# Meeting a phenylalanine and an arginine on polynucleotide kinase

This site asks a small helical binder to do two jobs at once: cover an exposed greasy patch and answer positive charge close beside it. The target is a polynucleotide kinase from Pseudomonadota, possibly one domain of it. Both the structures and the verdicts on binding here are computed estimates of interface quality; no experiment stands behind them.

Target sequence: MNKMTKWIGVDLDGTLAQVSHGNFGMIGRPVEAMMNRVKAWLNEGDYEVRIFTARAADPNQIGKVKDWLSRNGLAGLEVTHLKDRDMIELWDDKAVRVERNTGKVCEGCGNAERDQPGFSHRKRTLSDIPQHTDC

Starting binder sequence: SEADLSPEERRRIGRRRIERLFRKFLERYPDASEAQRAAVREAYEEYADDPEYLKQMEKVTAAEMDAFLRRV

Here is the predicted structure of the unmutated complex.
Amino acid sequence: MNKMTKWIGVDLDGTLAQVSHGNFGMIGRPVEAMMNRVKAWLNEGDYEVRIFTARAADPNQIGKVKDWLSRNGLAGLEVTHLKDRDMIELWDDKAVRVERNTGKVCEGCGNAERDQPGFSHRKRTLSDIPQHTDC
Amino acid sequence: SEADLSPEERRRIGRRRIERLFRKFLERYPDASEAQRAAVREAYEEYADDPEYLKQMEKVTAAEMDAFLRRV
């Protein structure tokens, strides 16, 4: 019987691990607030947690991700770069939440302060400034 | 484990690991510029109070170090 496991996707770099420019491309130290959140979810046991990271697509990186997880009390979590229909939430510092069926941006996303091109609201006209909704 | 050590003991171990890391770096990159040497030392010293993270830095590959040095 293939009971489908609903799962929470958690990005690694910038979400669960600090981004550092001076660590030779290593996975950074844990972000404590996010680590505590993940550990609380695992203790509750209502959903599977998977690490959702581009590093999972690189054969030279996926072992380092698993080792990092083991060292930080998260051994055994699935590591993937692929989502499927059973992912119910995504926690990711680069995500912009879009309100279902409306195209409206969630007010809580705060993406105007991102330094990535295409995520900066200041590059859009004033009429394109997102209307916040309850998150 | 090292997590149970006092802050002073952790710093002492960290400094010892930084010395070892930097010595190995100089052996492998004898032609590194002064700027590159300083950048590598600074990167290690950022973690002087974290000997576990410094131990993971022992696993940095030549390709990863080369990429870092190109940015300096």
């Amino acid at each position: 019987m293939n009971k489908m496991t609903k799962w929470i996707g958690v990005d690694l770099d910038g979400t669960l691990a600090q981004v550092s420019h001076g660590n030779f491309g290593m996975i950074g130290r844990p972000v404590e607030a996010m680590m505590n959140r993940v550990k609380a979810w695992l203790n509750e046991g209502d959903y599977e947690v998977r690490i959702f990271t581009a590093r999972a697509a690189d054969p030279n990186q996926i072992g380092k991700v698993k080792d990092w997880l083991s060292r930080n009390g998260l051994a055994g979590l699935e590591v993937t770069h692929l989502k499927d229909r059973d992912m119910i939430e995504l926690w990711d510092d680069k995500a912009v939440r879009v309100e279902r069926n409306t195209g409206k941006v969630c007010e809580g996303c705060g993406n105007a302060e991102r330094d990535q091109p295409g995520f900066s609201h200041r590059k859009r006209t004033l009429s394109d400034i997102p209307q916040h909704t309850d998150c | 484990s090292e997590a149970d050590l006092s802050p002073e003991e952790r710093r002492r171990i960290g400094r010892r690991r930084i010395e070892r890391l930097f010595r190995k770096f100089l052996e492998r990159y004898p032609d590194a510029s002064e700027a590159q040497r300083a950048a590598v030392r600074e990167a290690y010293e950022e973690y002087a109070d974290d000997p576990e993270y410094l131990k993971q830095m022992e696993k940095v590959t030549a390709a990863e170090m080369d990429a870092f040095l190109r940015r300096v």

On the target, Phe24 and Met26 form the greasy part, Gly22 and Gly28 offer little side chain to hold, and Asn23 wants polar partners. Arg29 and Arg71 bring positive charge. In the starting model, the binder's Ala43, Tyr44, Met57, Val60, Met65 and Phe68 gather around Phe24, its Tyr53 reaches along the loop from Asn23 to Arg29, and its Asp50 pairs with Arg29.

## Val40→Ile, Asp50→Asn, Glu64→Asp

In the starting binder, Val40 on helix 2 only grazes the target's Phe24. Asp50, in the loop after that helix, forms a salt bridge with the target's Arg29, and Glu64 on helix 4 forms one with the target's Lys64. The short version for this trio: likely much worse binding. The baseline stands. The model finds no trustworthy placement for the variant, so its contacts cannot be read, and the three substitutions cannot be told apart.

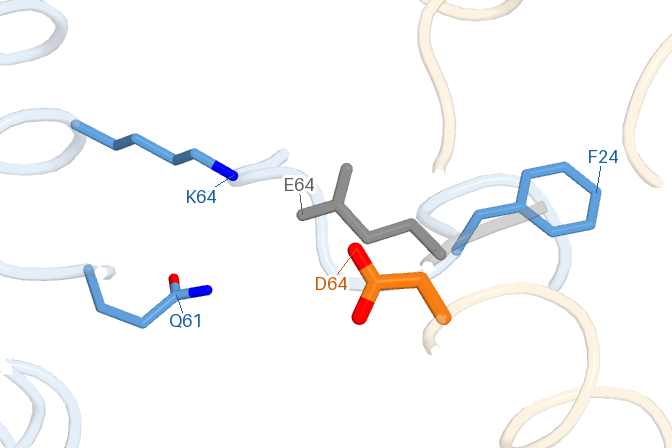
Glu64→Asp on the binder near the target's Phe24, Gln61 and Lys64, with the old side chain gray, the new one orange and the target's residues blue. Here and below, any dashes link polar atoms that lie close in one sampled model; only those that persist from model to model count as bonds in the text.

## Tyr44→Met, Asp50→Asn

Tyr44, on helix 2, lies against the target's Phe24; Asp50 again pairs with Arg29. Assuming the binder acquires both substitutions, the complex is predicted to be far less stable, and the baseline is kept. No reliable pose emerges. Methionine is greasy but lacks tyrosine's aromatic ring, which may matter beside Phe24, though Asp50→Asn could equally contribute.

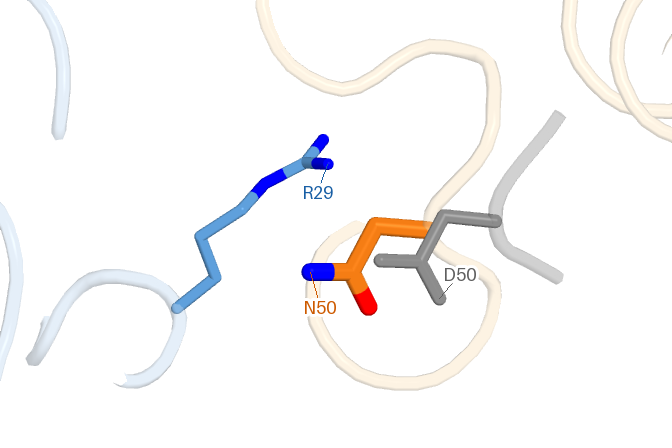
Asp50→Asn on the binder, beside the target's Arg29.

## Tyr47→His, Glu64→Asp, Arg71→Trp

Tyr47, on helix 2, packs against the target's Arg29. Glu64 holds its salt bridge with the target's Lys64, while Arg71, near the end of helix 4, has no lasting contact. The triple variant's affinity probably rises above the running best, so it becomes the new baseline. His47 now hydrogen-bonds to the target's Asn23, Asp64 packs on Phe24, and Trp71 both packs on and hydrogen-bonds to His21. The binder's Phe68 also reaches His21, while Met57 gives up Asn23. Trp71's large aromatic surface plausibly helps by turning an idle position into a contact, but the gain belongs to the set.

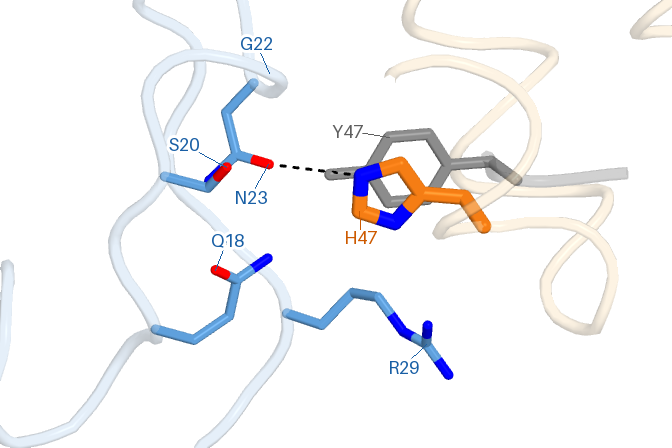
Tyr47→His on the binder, with the target's Gln18, Ser20, Gly22, Asn23 and Arg29.

## Ala43→Met, Val60→Leu, Asp64→Gly

Ala43, on helix 2, sits against the target's Gly22 and Phe24. Val60, in the loop before helix 4, touches Phe24 and Met26, and Asp64 rests on Phe24. The short version for this combination: likely much worse binding, with the baseline unchanged. The pose is too uncertain to interpret. Methionine may simply be too large for alanine's place, but two other contacts change as well.

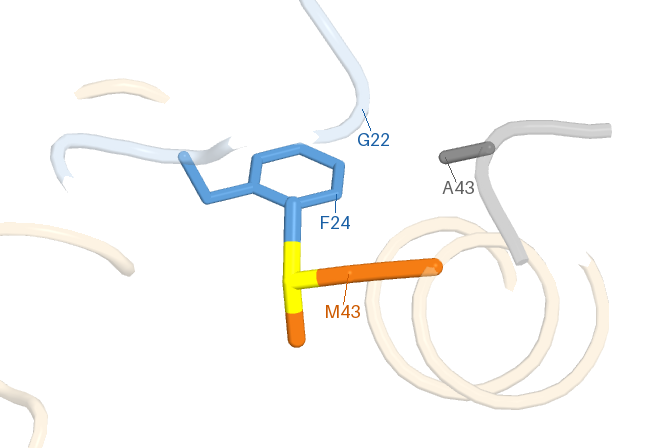
Ala43→Met on the binder, facing the target's Gly22 and Phe24.

## Ala43→Lys, Asp64→Glu

The same two baseline contacts are at stake: Ala43 on Gly22 and Phe24, and Asp64 on Phe24. Assuming the binder acquires this pair, the complex is expected to be far less stable; the baseline stays. Again no dependable pose appears. A long, charged lysine is probably a poor neighbor for Phe24, although the pair does not isolate it.

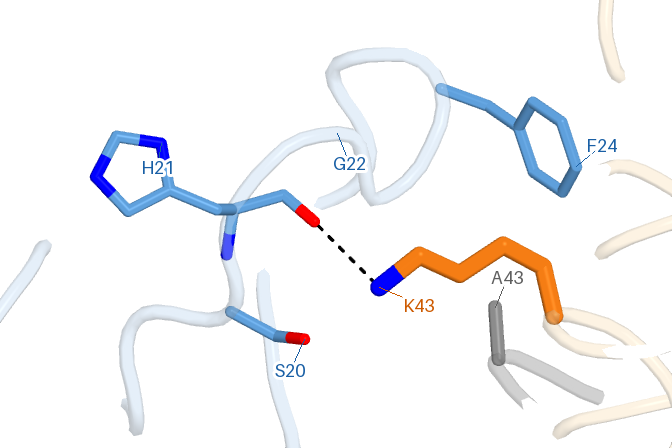
Ala43→Lys on the binder, near the target's Ser20, His21, Gly22 and Phe24.

## Asp49→Glu, Asp64→Glu

Asp49, in the loop after helix 2, forms a salt bridge with the target's Arg29, and Asp64 packs on Phe24. The double variant's affinity probably sinks below the running best, a plain rather than drastic loss, and it is not carried forward. Glu49 keeps no steady contact, and Glu64 merely skims Phe24 and Lys64. The binder's Glu52 gains a salt bridge with the target's Arg71, but both His47 and Tyr53 lose their hydrogen bonds to Asn23. Charge is preserved throughout, so side-chain length is the likelier culprit.

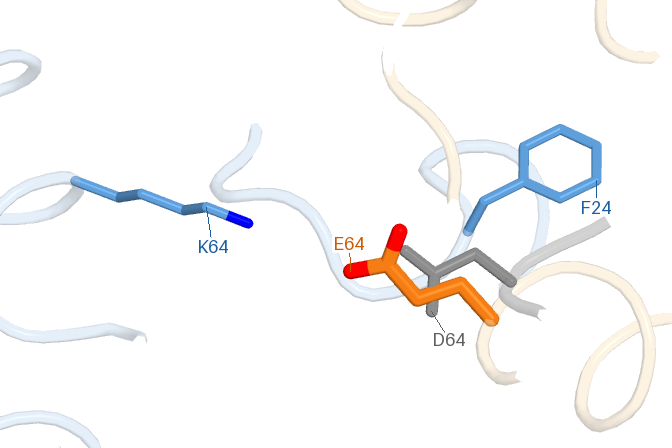
Asp64→Glu on the binder, beside the target's Phe24 and Lys64.

## His47→Asp, Asp50→Asn, Gln56→Met

In the baseline, His47 hydrogen-bonds to the target's Asn23, Asp50 packs on and pairs with Arg29, and Gln56, on helix 3, lightly brushes Met26 and Arg71. The short version for these three: likely much worse binding. The baseline survives. The variant's position on the target is unresolved, and nothing in the contacts says which substitution is at fault.

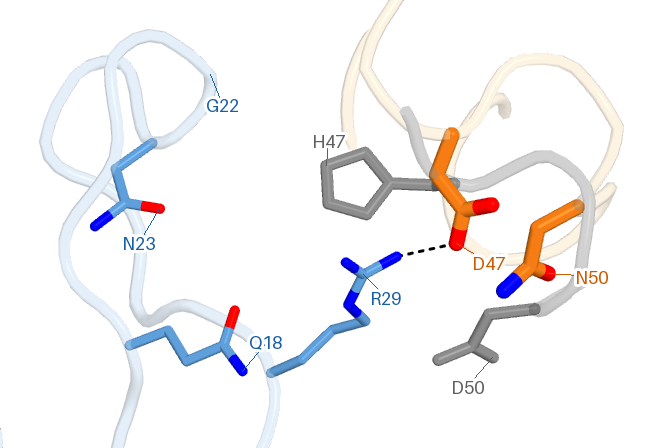
His47→Asp and Asp50→Asn on the binder, with the target's Gln18, Gly22, Asn23 and Arg29.

## His47→Arg, Asp50→Val

Here the hydrogen bond from His47 to Asn23 and Asp50's salt bridge with Arg29 are both exposed to change. Assuming the binder acquires the two substitutions, the complex is predicted to be far less stable, so the baseline holds. Yet Arg47 makes more contacts than histidine did, hydrogen-bonding to the target's Ser20, Asn23 and the backbone of Gly22. Val50 scarcely meets Arg29. The added bonds do not explain the drop; extra positive charge near Arg29 is one possible cost.

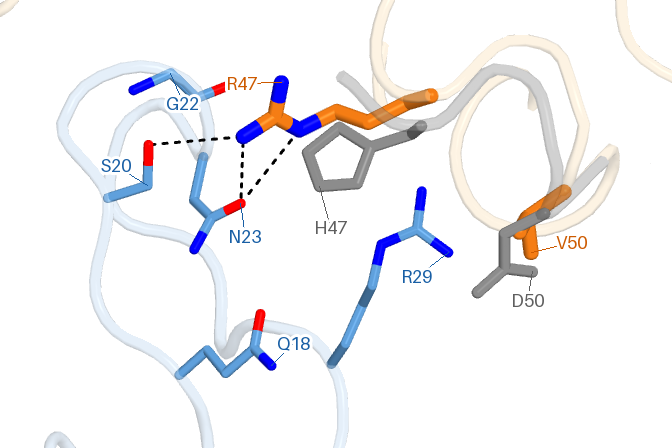
His47→Arg and Asp50→Val on the binder, around the target's Gln18, Ser20, Gly22, Asn23 and Arg29.

## Ala43→Leu, Met57→Tyr, Trp71→Tyr

Ala43 packs on the target's Gly22 and Phe24, Met57 on helix 3 covers Phe24 and Met26, and Trp71 engages His21. This variant's affinity probably sinks well below the running best, and the baseline remains. There is no credible pose to compare. Leucine's extra bulk at 43 may crowd the site, but the other two substitutions leave that unproven.

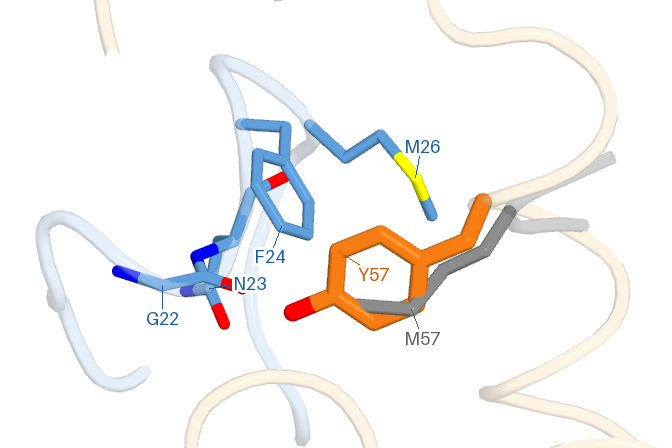
Met57→Tyr on the binder, laid onto the earlier design's pose, with the target's Gly22, Asn23, Phe24 and Met26.

## Glu46→Asp, Trp71→Ser

Glu46, on helix 2, hydrogen-bonds to the target's Ser20; Trp71 packs on and hydrogen-bonds to His21. The short version for this pair: likely worse binding, and the baseline is retained. Asp46 loses Ser20 and only skirts Arg29, while Ser71 holds nothing steadily. Serine is too small to replace tryptophan's aromatic surface, a likely part of the loss.

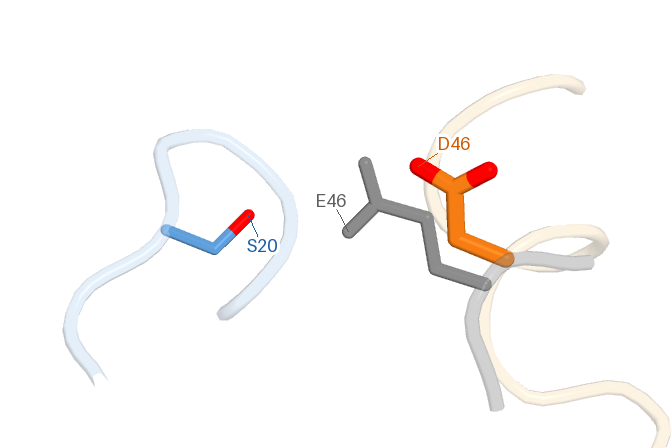
Glu46→Asp on the binder, near the target's Ser20.

## Asp49→Leu, Val60→Ile, Trp71→Tyr

Asp49 pairs with the target's Arg29, Val60 packs on Phe24 and Met26, and Trp71 holds His21. Assuming the binder acquires all three, the complex is expected to be much less stable; the baseline is untouched. The model cannot place the variant with confidence. Leucine carries no charge to answer Arg29, which probably hurts, though it does not act alone here.

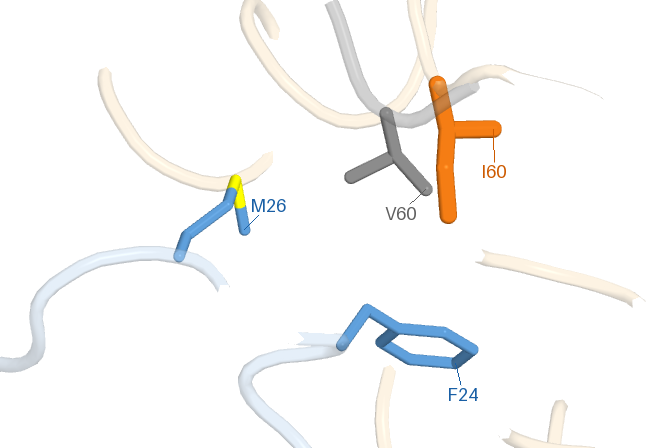
Val60→Ile on the binder, beside the target's Phe24 and Met26.

## Tyr44→Met, Glu46→Gln, Met57→Arg

Tyr44 lies on the target's Phe24, Glu46 hydrogen-bonds to Ser20, and Met57 packs on Phe24 and Met26. The variant's affinity probably sinks far below the running best, leaving the baseline in place. Its pose is unreliable. Arginine at 57 would bring charge to a greasy contact, a plausible penalty among three changes.

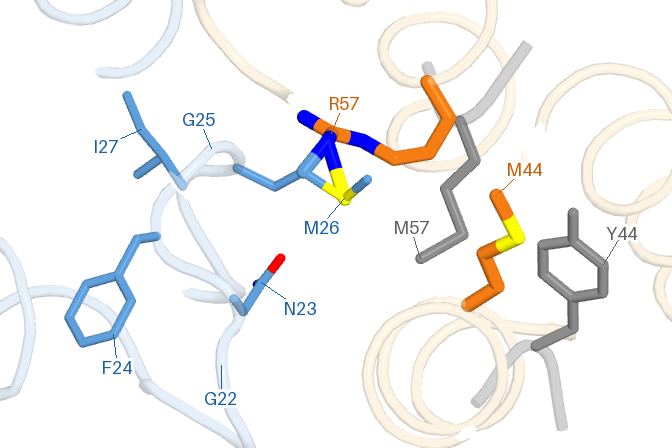
Met57→Arg and Tyr44→Met on the binder, with the target's Gly22 to Ile27 stretch.

## Asp49→Tyr, Gln56→Arg, Val60→Ser

Asp49 pairs with the target's Arg29, Gln56 grazes Met26 and Arg71, and Val60 packs on Phe24 and Met26. The short version for this trio: likely much worse binding, so the baseline persists. No interpretable pose results. Arg56 would put positive charge near the target's own Arg71, and the like charges may repel.

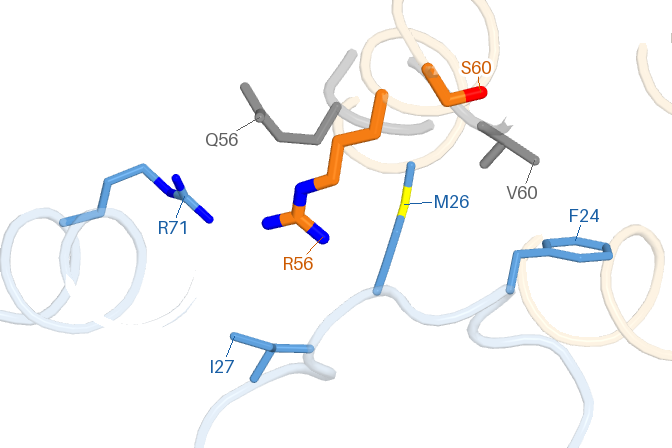
Val60→Ser and Gln56→Arg on the binder, near the target's Phe24, Met26, Ile27 and Arg71.

## Gln56→Ile, Asp64→Glu, Phe68→Ser

Gln56 makes only light contact with the target's Met26 and Arg71. Asp64 packs on Phe24, and Phe68, on helix 4, covers His21 and Phe24. Assuming the binder acquires this set, the complex is predicted to be far less stable; the baseline is kept. The placement is too doubtful to read. Small, polar serine cannot supply phenylalanine's greasy surface, a likely contributor.

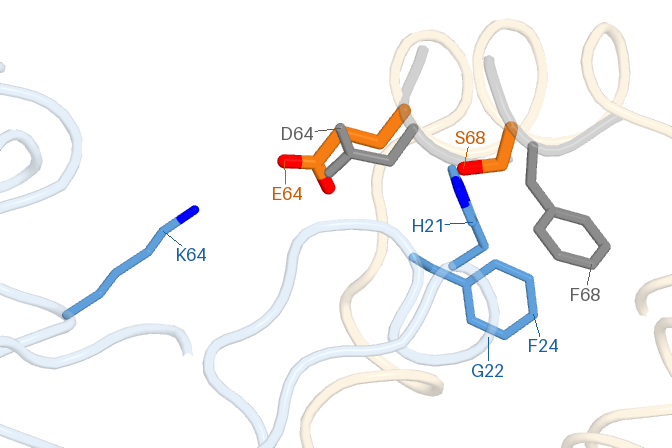
Phe68→Ser and Asp64→Glu on the binder, laid onto the earlier design's pose, with the target's His21, Gly22, Phe24 and Lys64.

## Tyr53→Asn, Trp71→His

Tyr53, on helix 3, hydrogen-bonds to the target's Asn23 and the backbone of Ile27, and packs on Met26, Gly28 and Arg29. Trp71 holds His21. The double variant's affinity probably sinks far below the running best, and the baseline stays. Asn53 retains only faint touches on Asn23 and Arg29, and His71 has no lasting partner. Both replacements are smaller, which fits the lost contact.

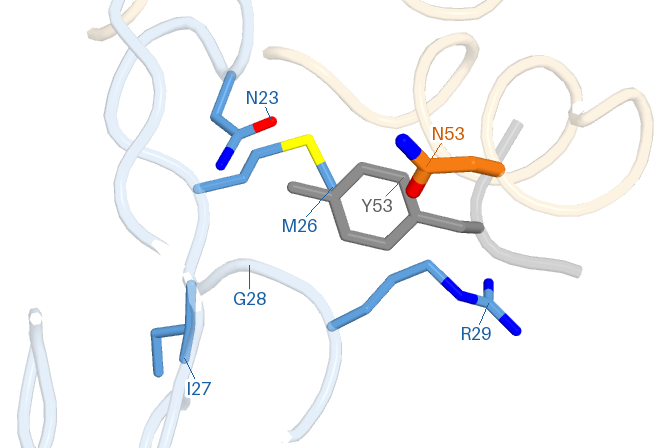
Tyr53→Asn on the binder, along the target's Asn23, Met26, Ile27, Gly28 and Arg29.

## His47→Val, Asp49→Asn, Phe68→Ile

His47 hydrogen-bonds to the target's Asn23, Asp49 pairs with Arg29, and Phe68 packs on His21 and Phe24. The short version for this combination: likely much worse binding; the baseline is unchanged. With no settled pose, the contacts are silent. Valine cannot hydrogen-bond through its side chain, and neutral asparagine cannot form a salt bridge, so either loss may matter.

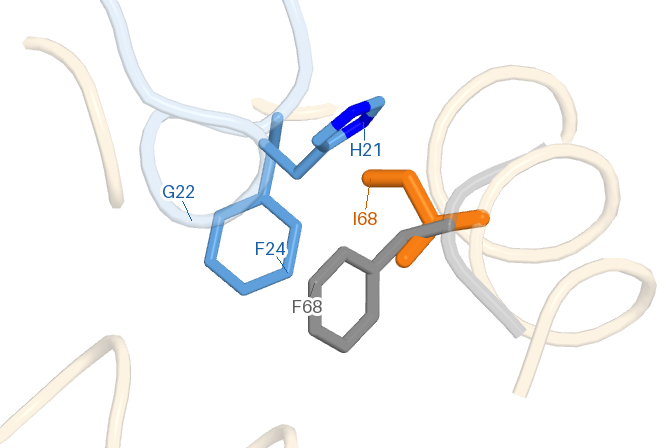
Phe68→Ile on the binder, laid onto the earlier design's pose, facing the target's His21, Gly22 and Phe24.

## Ala43→Gly, Tyr44→Lys, Asp64→Leu

All three baseline residues pack on the target's Phe24, with Ala43 also touching Gly22. Assuming the binder acquires these substitutions, the complex is expected to be far less stable, and the baseline continues. The model offers no firm pose. Replacing aromatic Tyr44 with charged lysine probably suits Phe24 poorly, but the three effects remain entangled.

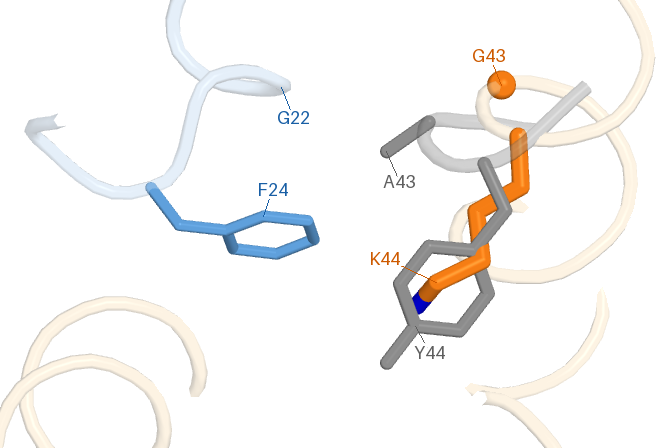
Ala43→Gly and Tyr44→Lys on the binder, laid onto the earlier design's pose, near the target's Gly22 and Phe24.

## Glu46→Arg, His47→Ser, Asp64→Glu

Glu46 hydrogen-bonds to the target's Ser20, His47 to Asn23, and Asp64 packs on Phe24. This variant's affinity probably sinks far below the running best; the baseline remains. The new side chains make only glancing contacts, and Tyr53 loses its packing on Arg29. Positive Arg46 close to the target's Arg29 is a likely mismatch.

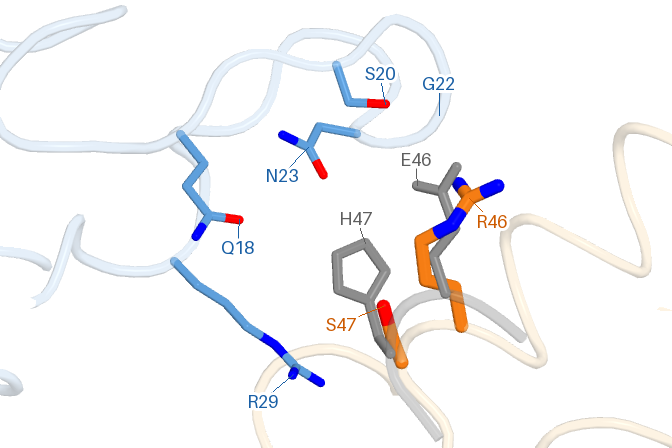
Glu46→Arg and His47→Ser on the binder, with the target's Gln18, Ser20, Gly22, Asn23 and Arg29.

## Asp50→Gly, Gln56→Met

Asp50 packs on and pairs with the target's Arg29, whereas Gln56 only brushes Met26 and Arg71. The short version for this pair: likely better binding, and it becomes the new baseline. Gly50 barely meets Arg29, but Met56 packs on both Met26 and Arg71, and Tyr53 gains packing on Asn23. Val60 gives up Met26. A greasy methionine plausibly suits Met26 better than glutamine does, though the pair does not separate its effect from glycine's.

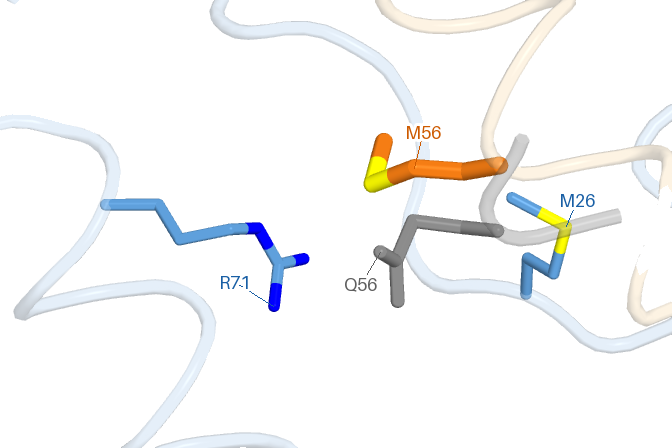
Gln56→Met on the binder, against the target's Met26 and Arg71.

## The best design

This baseline is the overall best, with predicted binding far better than the start. It carries Tyr47→His, Asp50→Gly, Gln56→Met, Glu64→Asp and Arg71→Trp.

Final binder sequence: SEADLSPEERRRIGRRRIERLFRKFLERYPDASEAQRAAVREAYEEHADGPEYLKMMEKVTAADMDAFLRWV

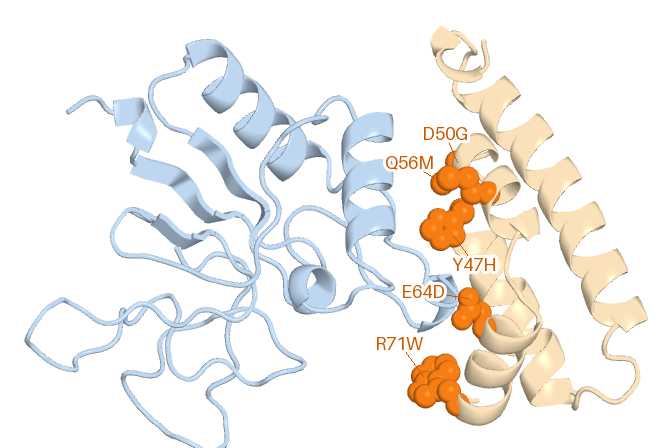
The whole final complex, with the target pale blue, the binder pale orange and the side chains that differ from the start shown as orange spheres.

## What this target wants from a binder

The predictions favor a greasy, partly aromatic cover over the target's Phe24: Tyr44, Met57, Val60, Met65 and Phe68, with small Ala43 fitted beside Gly22. Larger, smaller and charged replacements at 43 all fare worse, always in company. Even the conservative changes at Val60 come in losing sets.

Around the loop, they favor a large aromatic at 53, histidine at 47 to reach Asn23 and Arg29, and aspartate at 49 to pair with Arg29. Glutamate at 49 keeps the charge but not the contact. Asp50 looks dispensable when glycine replaces it alongside Met56, so not every salt bridge needs saving. Methionine at 56 seems useful in that setting, though it also appears in a losing set.

At the edge, tryptophan at 71 is favored for packing on His21; tyrosine, histidine and serine all sit in weaker variants. Aspartate at 64 belongs to the best design, but its own value is unclear.

What to avoid, on this evidence, is added positive charge near Arg29 or Arg71, charge pushed against Phe24, and the loss of aromatic surface. Every round changes several residues at once, so these are preferences to test one at a time.